Mutating a nanobody against Paenibacillus CutC

The target is the copper homeostasis protein CutC from Paenibacillus, possibly a single domain of it: MILEVIATCAEDAVVAEAHGADRLELVTAVTEGGLTPGIGLVRQVVKSVNIPVHVMVRPHSRSFLYSEADIRTMEEEARAIEDAGAAGIVFGALTADRRIDEAALARILAASGGMNVTFHRAFDELASLPQGLHTLLRRTPG

The starting nanobody, numbered sequentially along its chain: EVQLVESGGGVVQPGGSLRLSCVASRILFSESIMAWYRQTPGNQRDWLATIFSSGLAVYADSVKGRFTVSRDNAKNTVYLQMNSLRPEDTALYYCRDIIGDYWGQGTLVTVSS

Predicted complex (target, then binder):
């Protein structure tokens, strides 16, 4: 079992590490459920702690249905996050059928260059709600 | 309960090949997204390759061209073919069900002369 702590600034990241966090989930805009933080913050947090930093890749909170432009933005963010020395990214994307968007995930994995990928906590909660025809709800990460 | 069981690890000389297998039980394997990782002591697990339900595969730059991931849905098995092995490929190799976030116990690969 690992202790993952959500952080939104470098100061909180340092405090979380000092108090025993095993990994960070770095986000901004927590009132929107967590969005991609600015690359300057990512760089500062990675420099400030020794534990793995996983960074949210989520361009907006309107839905998990992403346009082509959204995906291109997410690819650029994933490359920048990898270049900054982050250990991983947090991701979630759905098709209109409320299935995992495998095409989007493939593009993000290719752009991430070897970073670990974890699924968004809000994505898990959405996938566990009654979604009509989505019989795959029970396959969400626990 | 979900189980992922890796096998096929062993000792091989530099330049050699190995094929790893991971047998999955109690998951909807035909719709799963499966991946391979490796880990050296004191380091976090490194992603190597992912194979999607469609059979599409994506690779980390460090192994692209040397490693091939494949799946056999009839056998609930994902494979990692590793060619042109180098001493730096020595690691514990894990399979993972990405969506379910389940991991196997790992199989050890040692590349040494």
């Amino acid at each position: 079992m690992i202790l993952e702590v959500i952080a939104t600034c470098a100061e909180d990241a340092v405090v979380a590490e000092a108090h025993g966090a095993d990994r960070l989930e770095l986000v901004t805009a927590v009132t929107e459920g967590g969005l991609t933080p600015g690359i300057g913050l990512v760089r500062q947090v990675v420099k400030s702690v020794n534990i793995p930093v996983h960074v949210m890749v989520r361009p907006h909170s309107r839905s998990f249905l992403y346009s082509e432009a959204d995906i291109r933005t997410m690819e650029e963010e994933a490359r920048a996050i990898e270049d900054a020395g982050a250990a991983g990214i947090v991701f979630g994307a759905l098709t209109a059928d409320r299935r995992i968007d495998e095409a989007a995930l493939a593009r993000i994995l290719a752009a991430s260059g070897g970073m670990n990928v974890t699924f968004h906590r809000a994505f898990d909660e959405l996938a566990s709600l009654p979604q009509g025809l989505h019989t795959l709800l029970r396959r969400t990460p626990g | 309960e979900v189980q992922l069981v890796e096998s096929g690890g062993g000792v091989v000389q530099p330049g050699g090949s190995l094929r790893l297998s991971c047998v999955a039980s109690r998951i909807l394997f035909s719709e799963s997204i499966m991946a391979w990782y490796r880990q050296t002591p004191g380091n976090q697990r490194d992603w190597l390759a992912t194979i999607f339900s469609s059979g599409l595969a994506v690779y980390a730059d460090s192994v692209k061209g040397r490693f091939t991931v494949s799946r056999d849905n009839a056998k609930n098995t994902v494979y990692l073919q590793m060619n042109s092995l180098r001493p730096e490929d020595t690691a514990l190799y894990y399979c993972r069900d990405i969506i379910g976030d389940y991991w196997g116990q790992g199989t050890l690969v040692t590349v040494s002369s």

The site centers on a target helix carrying Glu102, Leu105, Ala106 and Leu109, and a strand running from Asn116 to Phe119. The binder's CDR2 lies along the helix, while CDR3 and framework Tyr37 meet the strand. All structures and outcomes here are computed, with no experimental check. Each candidate carries one binder mutation and is compared with the template, the best design so far.

Candidate 1. Ser53 to Trp replaces a CDR2 residue that hydrogen-bonds to the target's Glu102. Predicted affinity is essentially unchanged, and the template stays. The binder repositions, with Trp53 lying against Ile100 and Glu102 and its neighbor Ser54 now bonding to Glu102. Gains and losses probably cancel.

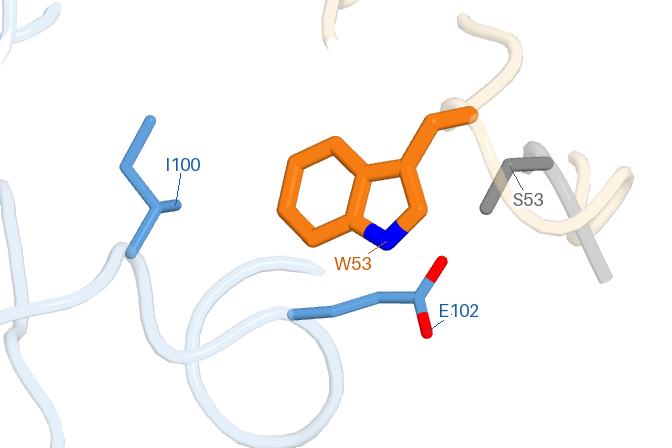
Ser53 to Trp near Ile100 and Glu102, with the old side chain gray, the new one orange and target residues blue. Throughout, dashed lines are the polar contacts of just the one model drawn; some don't hold up in repeat predictions, and the text doesn't count them.

Candidate 2. Phe52 to Met changes a CDR2 residue resting on the target's Glu102, Leu105 and Ala106. The mutation is predicted to stabilize the complex and enters the template. Met52 keeps those partners as the binder resettles. Ser53 gains a backbone hydrogen bond to Glu102, though Arg96 loses its bond to the target's Asn116. A flexible chain may follow the helix better than a rigid ring.

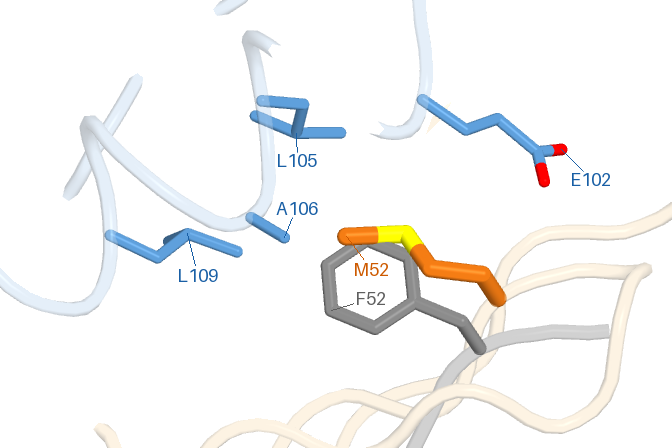
Phe52 to Met beside the target's Glu102, Leu105, Ala106 and Leu109.

Candidate 3. Ala57 to Glu alters a CDR2 position with no consistent target contact. Predicted affinity rises, and Glu57 is carried forward. It finds no lasting partner either, but the binder moves, Ser54 bonds to Glu102, and Arg96 regains Asn116. The benefit seems indirect, and the contacts do not reveal its cause.

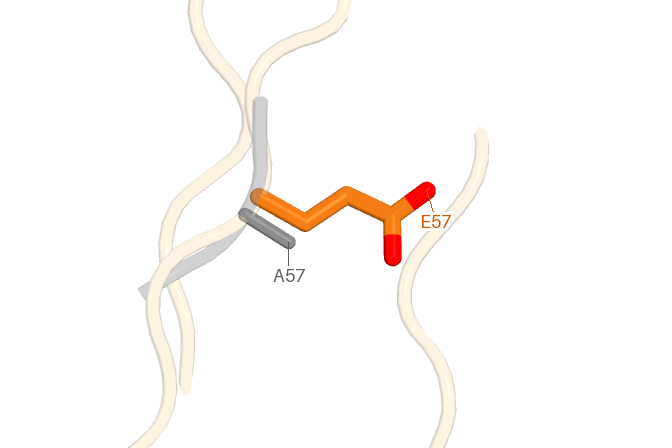
Ala57 to Glu, with no target residue near enough to draw.

Candidate 4. Asp101 to Glu lengthens a CDR3 side chain that grazes the target's Pro141. Predicted affinity holds level, so Asp101 stays. Glu101 only brushes Thr118 and Phe119, apparently trading one marginal contact for another with the same charge.

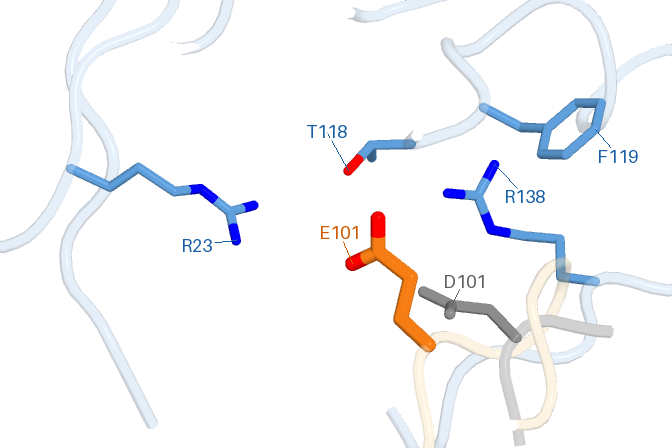
Asp101 to Glu among the target's Arg23, Thr118, Phe119 and Arg138.

Candidate 5. Met52 to Phe restores the ring where methionine meets the target's Glu102, Leu105 and Ala106. This candidate is predicted to bind more weakly and is dropped. Phe52 also reaches Leu109, but the binder's Ile33 loses Leu105. The ring may gain its reach at a neighbor's expense.

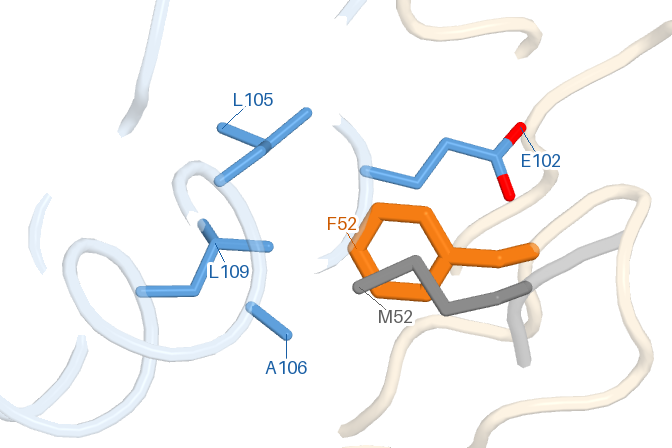
Met52 to Phe beside the target's Glu102, Leu105, Ala106 and Leu109.

Candidate 6. Ser53 to Lys replaces a residue whose side chain and backbone both hydrogen-bond to the target's Glu102. Predicted binding is about the same, leaving the template as it is. The backbone bond survives, while lysine's positive charge sits near that of the target's Arg99. The backbone may be what matters most here.

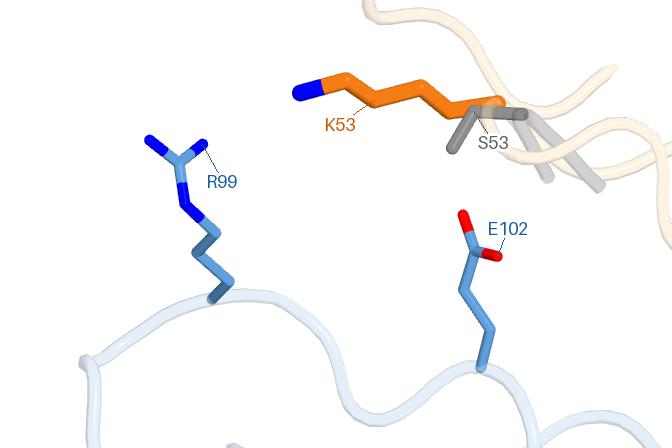
Ser53 to Lys near the target's Arg99 and Glu102.

Candidate 7. Leu56 to Met changes a CDR2 residue lying against the target's Ala106. Predicted affinity hardly moves, and Leu56 remains. Met56 only skims Glu102 and Ala106, suggesting that close packing at this position adds little.

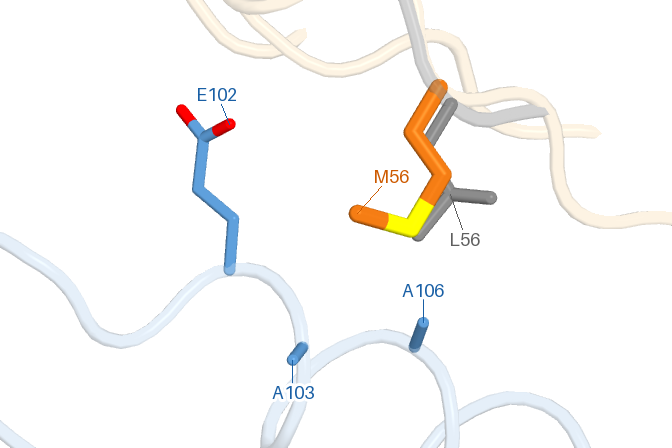
Leu56 to Met near the target's Glu102, Ala103 and Ala106.

Candidate 8. Met52 to Leu puts a branched chain where methionine covers the target's Glu102, Leu105 and Ala106. It is predicted to destabilize the complex, so Met52 stays. Leu52 retains only Glu102, the binder shifts, and Ser54 loses a hydrogen bond to that glutamate. Since phenylalanine and leucine both trail methionine, a long, unbranched shape probably matters beyond hydrophobicity alone.

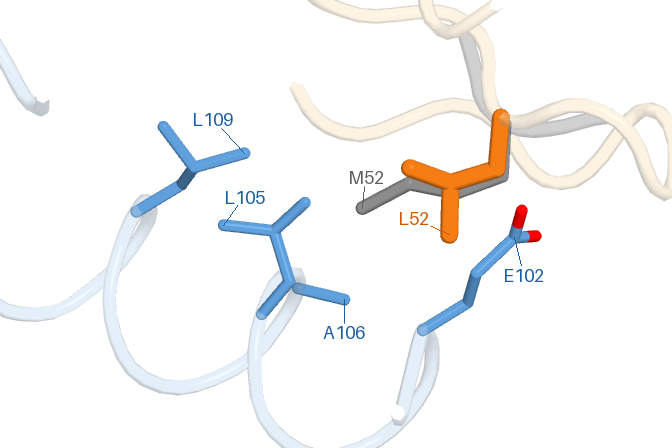
Met52 to Leu beside the target's Glu102, Leu105, Ala106 and Leu109.

Candidate 9. Ser53 to His removes the hydroxyl that bonds to the target's Glu102. No real change in affinity is predicted, and the template keeps serine. As with lysine, the backbone bond persists, while the binder's Ile33 loses Glu102 and Val58 loses Ala110. Tolerance of Trp, Lys and His suggests this side chain has room to spare.

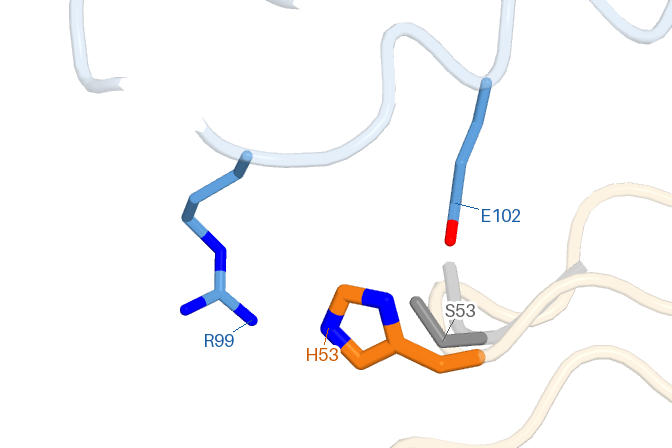
Ser53 to His near the target's Arg99 and Glu102.

Candidate 10. Thr50 to Val swaps a hydroxyl for a methyl in a CDR2 residue touching the target's Leu109. Predicted affinity falls, and the mutation is discarded. Val50 still meets Leu109, but Tyr37 loses its bond to Asn116, Trp47 its packing with Gly114, and Val58 its contact with Ala110. The hydroxyl may help position these surrounding binder residues.

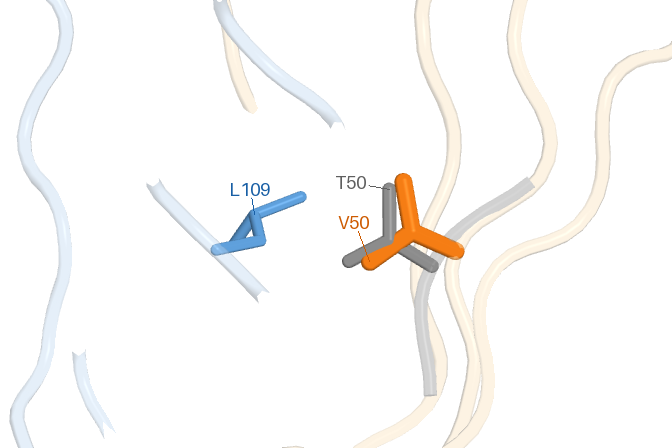
Thr50 to Val next to the target's Leu109.

Candidate 11. Arg96 to Ser shortens a CDR3 residue that hydrogen-bonds to the target's Asn116 and the backbone of Val117. The candidate is predicted to bind about as tightly as the template, which is retained. Ser96 has no lasting contact, and Tyr37 also loses Asn116. The binder's new position may compensate, as its Arg45 backbone bonds to Asn116 and Val58 reaches Leu109.

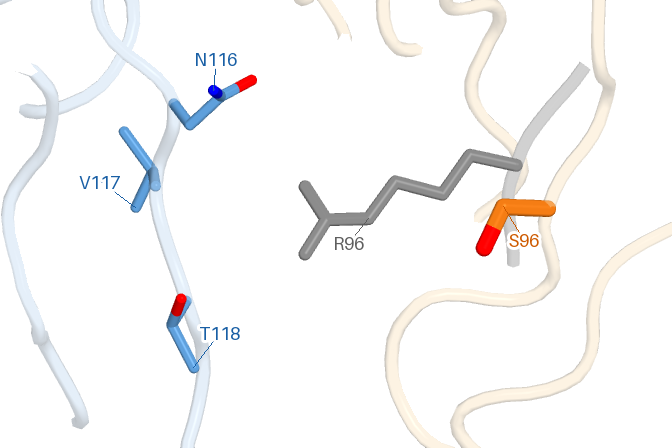
Arg96 to Ser by the target's Asn116, Val117 and Thr118.

Candidate 12. Asp101 to Tyr puts an aromatic ring in place of the acid that brushes the target's Pro141. Weaker binding is predicted, so Asp101 remains. Tyr101 hydrogen-bonds to the backbone of Phe119, while Arg96 loses Asn116. These contacts do not fully explain the drop. Since glutamate is tolerated, lost charge or added bulk may be responsible.

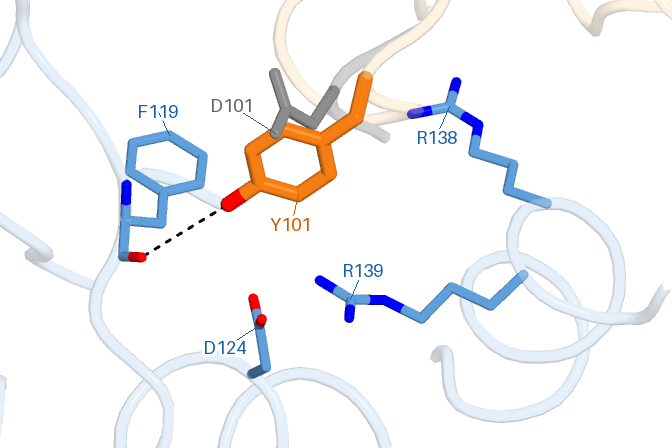
Asp101 to Tyr among the target's Phe119, Asp124, Arg138 and Arg139.

Candidate 13. Ile98 to Met changes a CDR3 residue that now only grazes the target's Val117 and Phe119. Predicted affinity rises sharply, and this becomes the template. Met98 settles against Val117, although the binder's Ile99 loses Phe119. The longer, unbranched chain probably reaches nonpolar surface on the strand that isoleucine cannot cover well.

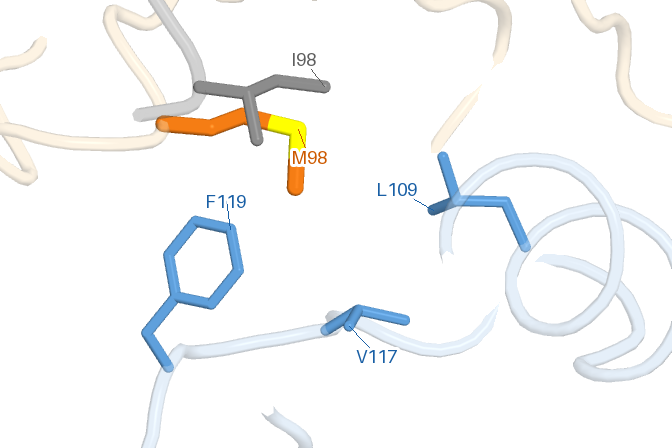
Ile98 to Met near the target's Leu109, Val117 and Phe119.

Candidate 14. Ile33 to Asn makes a CDR1 residue polar where it nestles against the target's Ile100, Glu102 and Leu105. This is predicted to destabilize the complex greatly, and Ile33 is kept. Asn33 makes only glancing contact with those residues, and the binder moves, bringing Met98 onto Leu109. An amide is likely a poor partner for this largely hydrophobic patch.

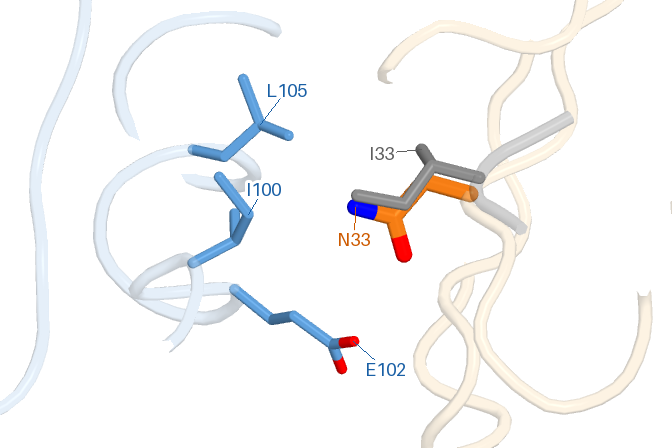
Ile33 to Asn facing the target's Ile100, Glu102 and Leu105.

Candidate 15. Ser54 to Thr adds a methyl to a CDR2 residue that bonds to the target's Glu102 through both backbone and side chain. Predicted affinity is steady, and the template is unchanged. Thr54 preserves those bonds, so the hydroxyl appears to do the same job with or without the methyl.

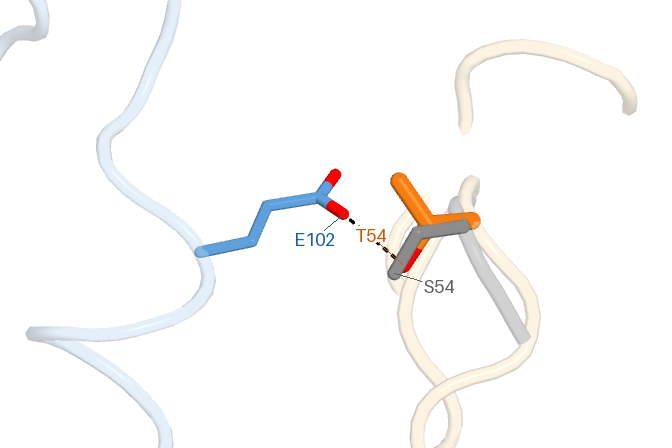
Ser54 to Thr next to the target's Glu102.

Candidate 16. Arg96 to Ser is tried with Met98 present, where arginine bonds to the target's Asn116, Thr118 and Val117 backbone. Predicted affinity falls, so Arg96 stays. Ser96 has no stable partner and the binder shifts. Its Arg45 and Asp61 form new backbone bonds, but Tyr37 leaves Asn116 and Trp47 loses its backbone bond to Gly114. Only position 98 differs from candidate 11, so Met98 seems to favor an arrangement that relies more on arginine.

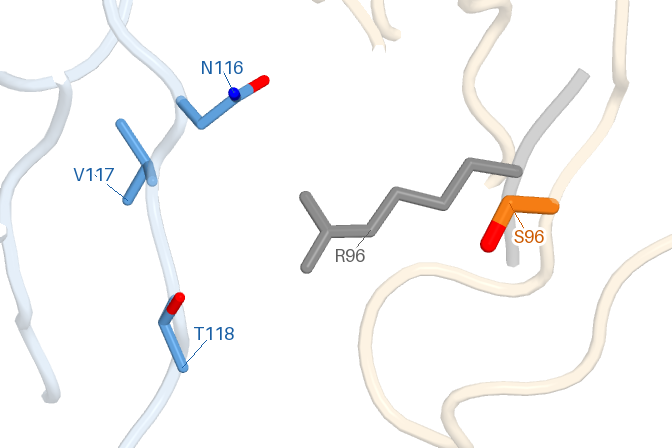
Arg96 to Ser by the target's Asn116, Val117 and Thr118.

The best design is candidate 13, which combines Phe52 to Met, Ala57 to Glu and Ile98 to Met. It is predicted to bind far more tightly than the starting nanobody, with a confidently modelled interface: EVQLVESGGGVVQPGGSLRLSCVASRILFSESIMAWYRQTPGNQRDWLATIMSSGLEVYADSVKGRFTVSRDNAKNTVYLQMNSLRPEDTALYYCRDMIGDYWGQGTLVTVSS

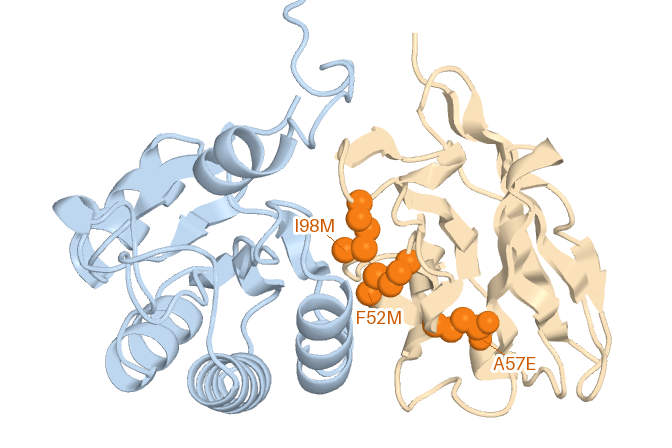
The final complex, with the target pale blue, the binder pale orange and side chains that differ from the start as orange spheres.

The predictions favor a binder that covers the target's nonpolar surface with well-fitted side chains. Position 33 wants a hydrophobic residue such as isoleucine against Ile100 and Leu105. Methionine is preferred at 52, along the helix, and at 98, against Val117. Threonine suits position 50 beside Leu109, flanked by Trp47 and Val58.

Polar contacts complete the modelled interface. The binder's Ser53 and Ser54 hold Glu102, Tyr37 and Arg96 hold the strand around Asn116, and Glu31 forms a salt bridge with the target's Arg99. Glutamate at 57 is favored without touching the target. Position 53 accepts varied side chains, while 54, 56 and 101 tolerate the conservative swaps tried. The predictions argue against Asn at 33, Val at 50, Phe or Leu at 52, Tyr at 101, and Ser at 96 once Met98 is in place.